# A minibinder for the tryptophan site of a DUF3168 protein

A tryptophan, set in a loop just past the end of a strand, is the landmark of this site on the DUF3168 domain-containing protein from Nitratireductor. Every structure and binding effect described here is computed, not measured.

Target sequence: MLAAAFELQKAVFGTLAADTGLTGALGGEKLYDLAPARTAYPYVTFGPTSTHDWSTDTEQGSEHFFTINVWANGKGRREALQLMDRIDQALMTSPFSVAGHQLVNLRREGSEIHFDEDLIAYHGLIRFRAVIEPV

Starting binder, 92 residues: GEEEVEKLFKALRPKHLPPSGLGPIAEKYKDLLYEILKKFLEKYGEDFEPDDAQKFIVEQFKKYLKENGEKLSQDLESYFEILDYRIKKYKQ

That tryptophan is the target's Trp54, and binder residues from helices 2 and 4 and a loop gather around it. Helix 4 also crosses the target strands bearing Val104, Asn105, Arg107, Arg129 and Glu133. All changes are in the binder, and each mutant is compared with the parent sequence, the best design up to that point.

## The surroundings of Trp54

Leu22Pro/Ser78Asp/Glu81Lys ranks worse. Pro22, in helix 2, still meets the target's Trp54 and Arg129 but loses leucine's backbone hydrogen bond to Glu63. In helix 4, Asp78 trades serine's hydrogen bonds to Asn105 and Arg129 for a salt bridge with Arg107, while Lys81 gives up glutamate's hydrogen bond to Asn105. The three effects cannot be separated here.

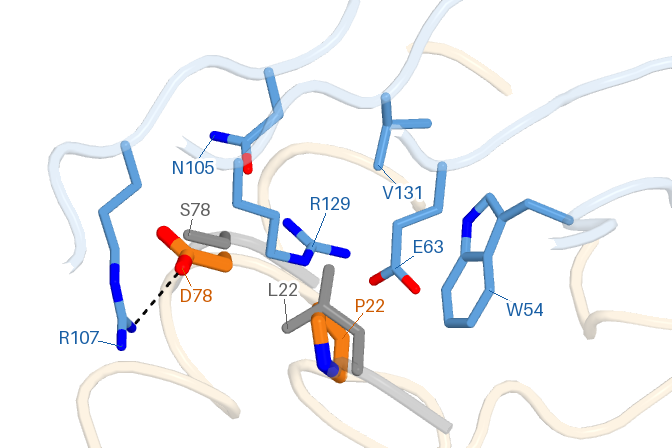
Leu22Pro and Ser78Asp near the target's Trp54, Arg107 and Arg129, with old side chains in gray, new ones in orange and target residues in blue. These views use one predicted model apiece and draw its polar contacts as dashes; the text counts only contacts that most of the models share.

With His16Arg/Leu22Lys/Glu81Lys, predicted binding is weaker. Arg16, in the loop, makes fuller contact with the target's Asp53, but Lys22 finds no stable partner and position 81 again loses its hydrogen bond. A positive charge may be poorly placed between Trp54 and Arg129, though this mutant does not isolate it.

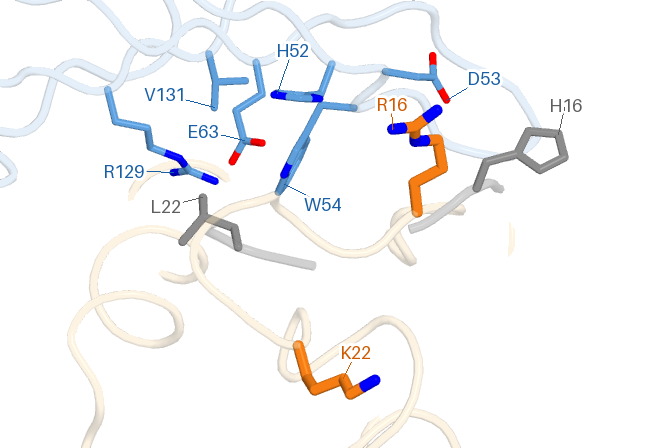
His16Arg and Leu22Lys with the target's Asp53, Trp54, Glu63 and Arg129.

The modelled interface deteriorates with Gly23Tyr. The glycine, in helix 2, only grazes the target's Trp54, and the mutant cannot be placed reliably on the target. Perhaps there is no room for a ring.

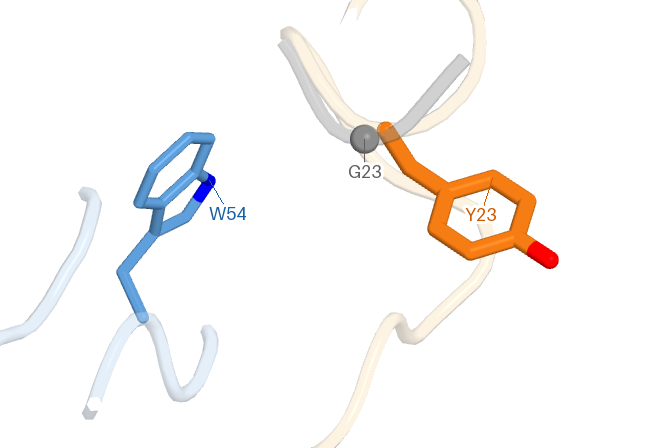
Gly23Tyr beside the target's Trp54.

Pro14Asn ranks about the same and is not kept. Both residues rest against the target's Trp54, so this loop contact does not seem to need proline. Elsewhere, the binder's Arg13 gains a salt bridge with Asp57 and its Tyr79 leaves Trp54.

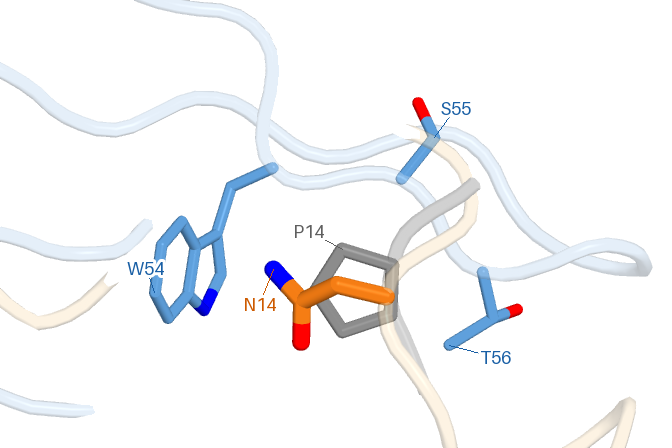
Pro14Asn with the target's Trp54, Ser55 and Thr56.

## Helix 4 and the loop across the strands

Tyr85Ala weakens predicted binding. The tyrosine, in helix 4, spreads across the target's Gln102, Val104 and Glu133, whereas alanine reaches only Val104. The lost coverage is a likely cause, although the backbone hydrogen bond from the binder's Lys10 to Asp57 also disappears.

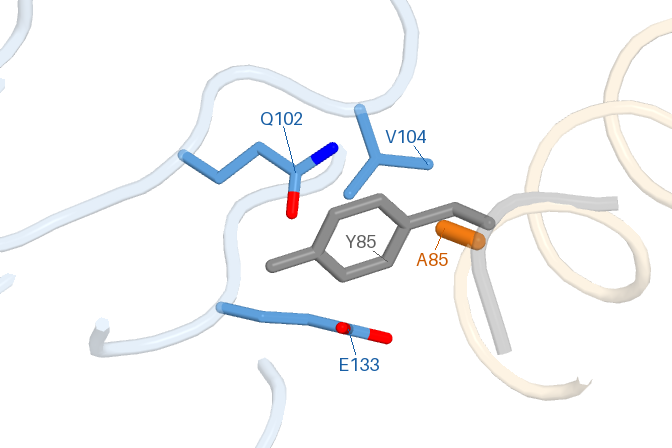
Tyr85Ala over the target's Gln102, Val104 and Glu133.

Ser78Tyr ranks far worse. Serine hydrogen-bonds to the target's Asn105 and Arg129, but with tyrosine no dependable complex emerges. I suspect the ring is too bulky for this polar niche.

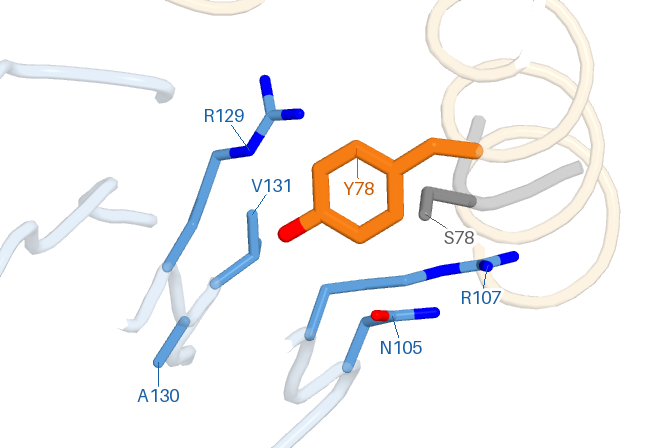
Ser78Tyr among the target's Asn105, Arg107 and Arg129.

When the change is Tyr85Phe, the modelled interface deteriorates. Phenylalanine covers the same target residues as tyrosine, and the distant Lys10 bond to Asp57 is again lost. The hydroxyl may suit the polar surroundings of Gln102 and Glu133, but it shows no hydrogen bond, so the local contacts do not explain the result.

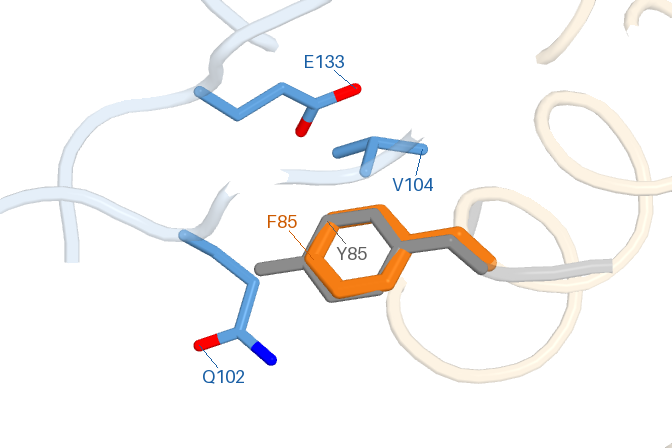
Tyr85Phe with the target's Gln102, Val104 and Glu133.

Ser20Gly leaves predicted binding essentially unchanged, and the parent sequence stays. This loop serine merely brushes the target's His52 and Glu63, and glycine still brushes Glu63, so there was probably little to lose.

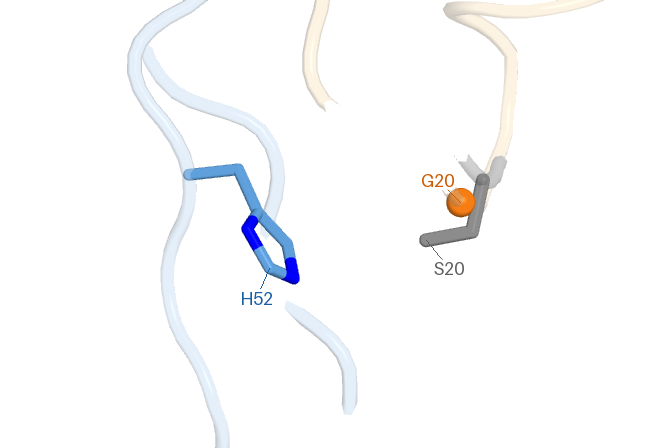
Ser20Gly near the target's His52.

Ile82Trp ranks worse. Isoleucine, in helix 4, fits against the target's nonpolar Trp54, Val104 and Val131. Tryptophan exchanges Val131 for Thr56, and despite new hydrogen bonds nearby, the binder's Lys10 leaves Asp57 and Tyr79 leaves Trp54. The larger side chain appears to shift how the binder sits.

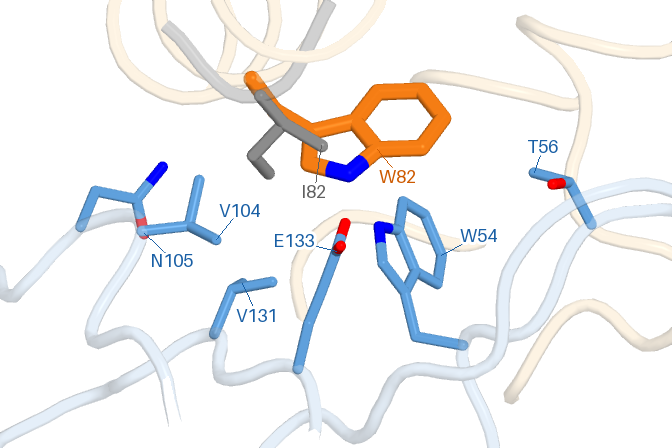
Ile82Trp with the target's Trp54, Thr56, Val104 and Val131.

Predicted binding is weaker for Tyr85Lys. Lysine could in principle pair with the target's Glu133, but the binding mode becomes too uncertain to read. A flexible, charged chain is presumably a poor substitute for a ring lying over Val104.

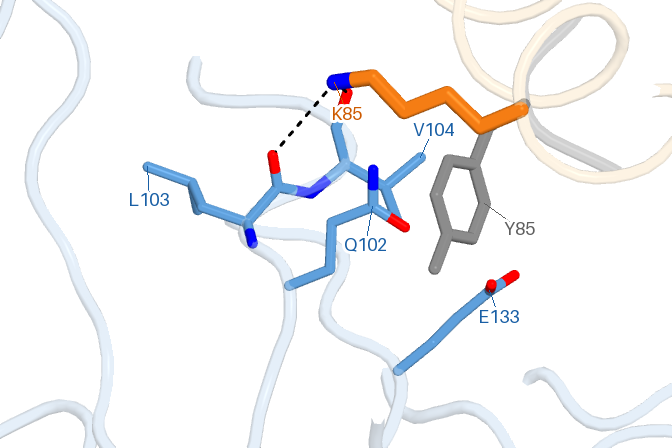
Tyr85Lys near the target's Gln102, Val104 and Glu133.

## The loop beside His52

Pro18His ranks better and becomes the parent sequence. Proline touches the target's His52 and Trp54; histidine keeps only His52, while the binder's Ile82 adds a contact with Asn105. A longer polar side chain or a freer backbone may help the loop settle, but the contacts give no clear reason.

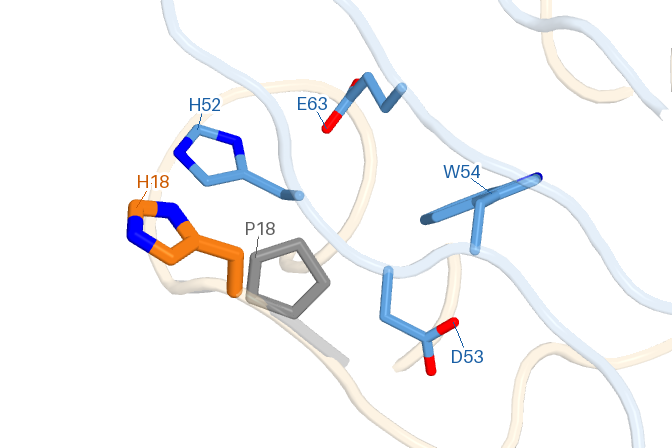
Pro18His with the target's His52, Trp54 and Glu63.

His18Arg makes no appreciable difference to the modelled interface, so His18 stays. Arginine holds the contact with the target's His52 and adds a hydrogen bond to it, while the binder's Gln74 slips away from Arg107. An extra hydrogen bond does not guarantee a net gain.

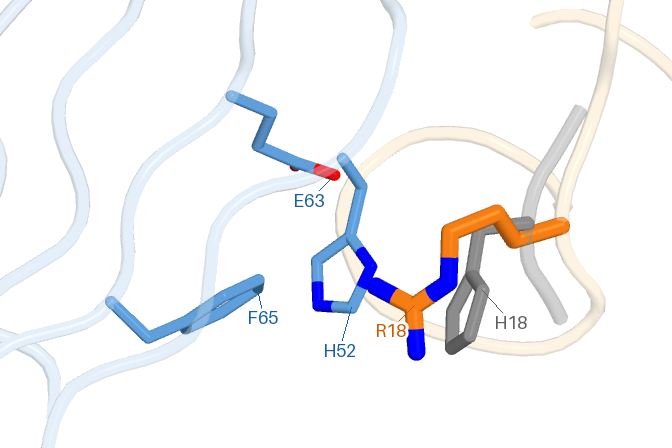
His18Arg beside the target's His52, Glu63 and Phe65.

## Around Arg129

Leu12Phe/Ser78Leu/Ile82Leu ranks far worse, with no trustworthy placement on the target. In the parent sequence, Leu12 of helix 1 only skims Thr56, Ser78 now hydrogen-bonds to Arg107 and Arg129, and Ile82 fills the nonpolar patch. Leucine at 78 cannot make those side-chain bonds, which makes it a suspect, but any of the changes could contribute.

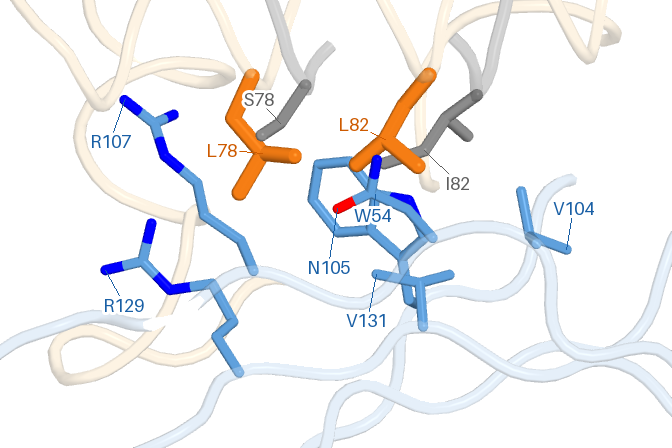
Ile82Leu and Ser78Leu with the target's Trp54, Val104, Arg107 and Arg129.

Leu22Ile gives weaker predicted binding. Isoleucine preserves the contacts with the target's Trp54 and Arg129 and the backbone bond to Glu63; only the binder's Gln74 loses touch with Arg107. This hardly explains the outcome, though branching closer to the backbone may suit the helix or the site less well.

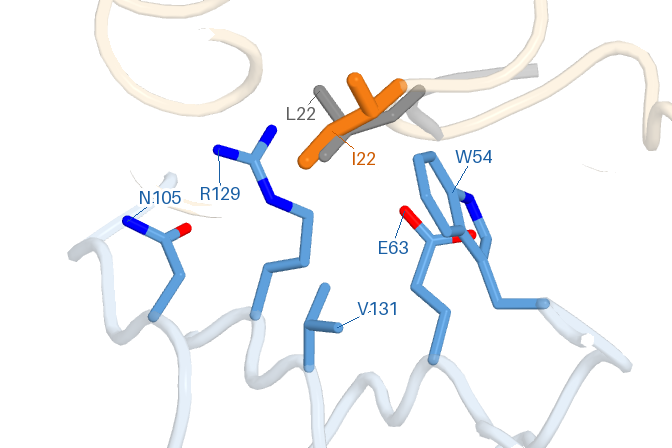
Leu22Ile with the target's Trp54, Glu63 and Arg129.

The modelled interface improves with Ser78Asp, which is carried forward alongside His18. Where serine offered hydrogen bonds, aspartate forms salt bridges with the target's Arg107 and Arg129 and hydrogen-bonds to Asn105. A short acidic side chain plausibly matches both the space and the charge. The same change was in the first mutant, where its companions may have masked its value.

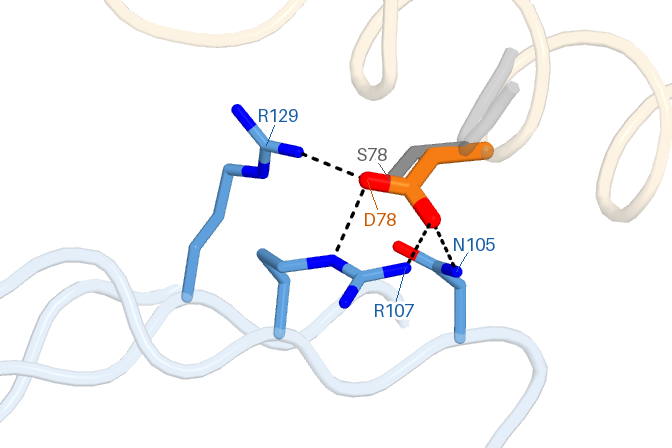
Ser78Asp among the target's Asn105, Arg107 and Arg129.

Leu22Pro, now alone, ranks far worse. Contact with the target's Trp54 and Arg129 survives, but the backbone hydrogen bond to Glu63 goes, as it did before. Proline has no amide hydrogen to donate and restricts the backbone, and either could account for the cost.

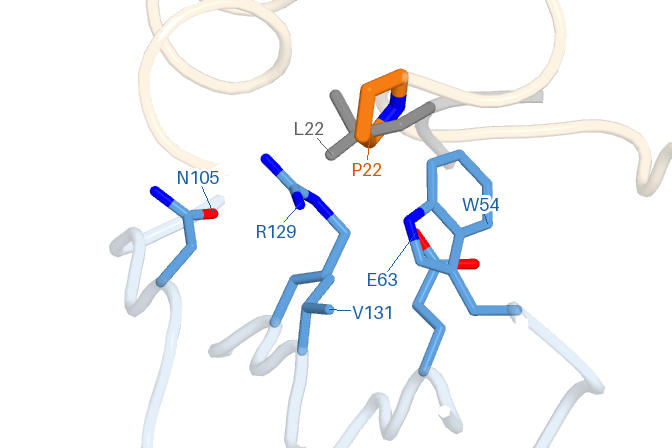
Leu22Pro beside the target's Trp54, Glu63 and Arg129.

## The edge from Asp53 to Asp57

With Phe9Tyr/His16Asn/Phe40Tyr, predicted binding is stronger, and all three changes are kept. Positions 9 and 40, in helices 1 and 2, have no lasting target contact before or after. Asn16 lightly touches the target's Ser55 as well as Asp53, and the backbones of the binder's Lys10 and Ala11 gain hydrogen bonds to Thr56. The benefit may come indirectly from how helix 1 sits, and no single change can take the credit.

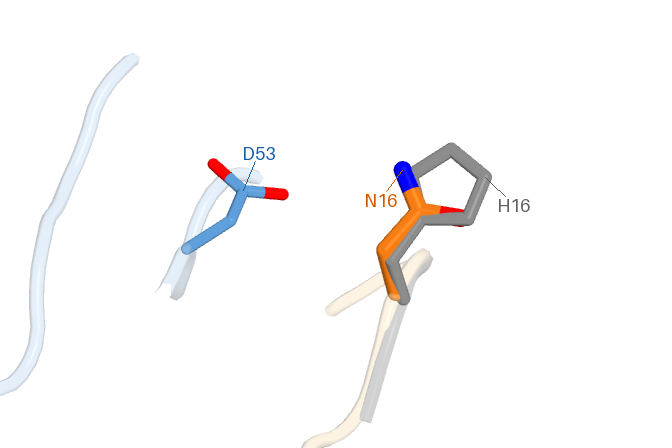
His16Asn next to the target's Asp53.

## What the target asks of a binder

The best design overall carries Phe9Tyr/His16Asn/Pro18His/Phe40Tyr/Ser78Asp. It ranks far better than the start, and its interface is predicted with confidence.

Final binder: GEEEVEKLYKALRPKNLHPSGLGPIAEKYKDLLYEILKKYLEKYGEDFEPDDAQKFIVEQFKKYLKENGEKLSQDLEDYFEILDYRIKKYKQ

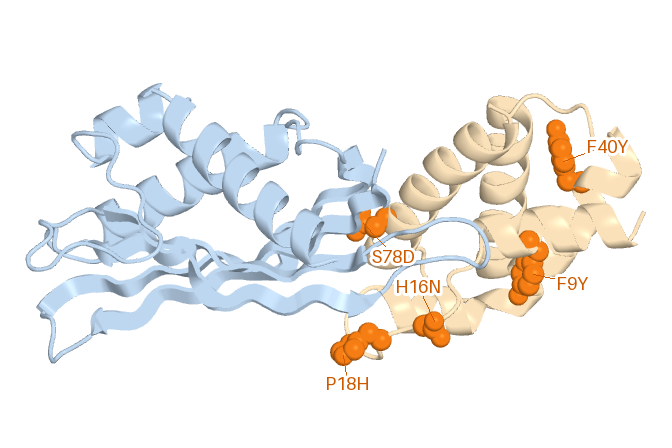
The whole final complex, with the target in pale blue, the binder in pale orange and side chains that differ from the start as orange spheres.

The predictions favor a close, largely nonpolar fit around the target's Trp54. On the binder, that means leucine at 22, with its backbone free to bond to Glu63, isoleucine at 82 against Val104 and Val131, and glycine rather than a ring at 23. They also favor aspartate at 78, facing Arg107 and Arg129, and tyrosine at 85, across Gln102, Val104 and Glu133.

At the edge, histidine or arginine at 18 suits the target's His52, while positions 14 and 20 tolerate the changes tried. The modelled binder also grips Ser55 to Asp57 through its backbone and forms salt bridges from Arg86 to Glu133 and from Lys89 to Glu59 and Glu133, though those side chains were never varied.

The computed results argue against proline or isoleucine at 22, large aromatics at 23, 78 and 82, and alanine, lysine or even phenylalanine at 85.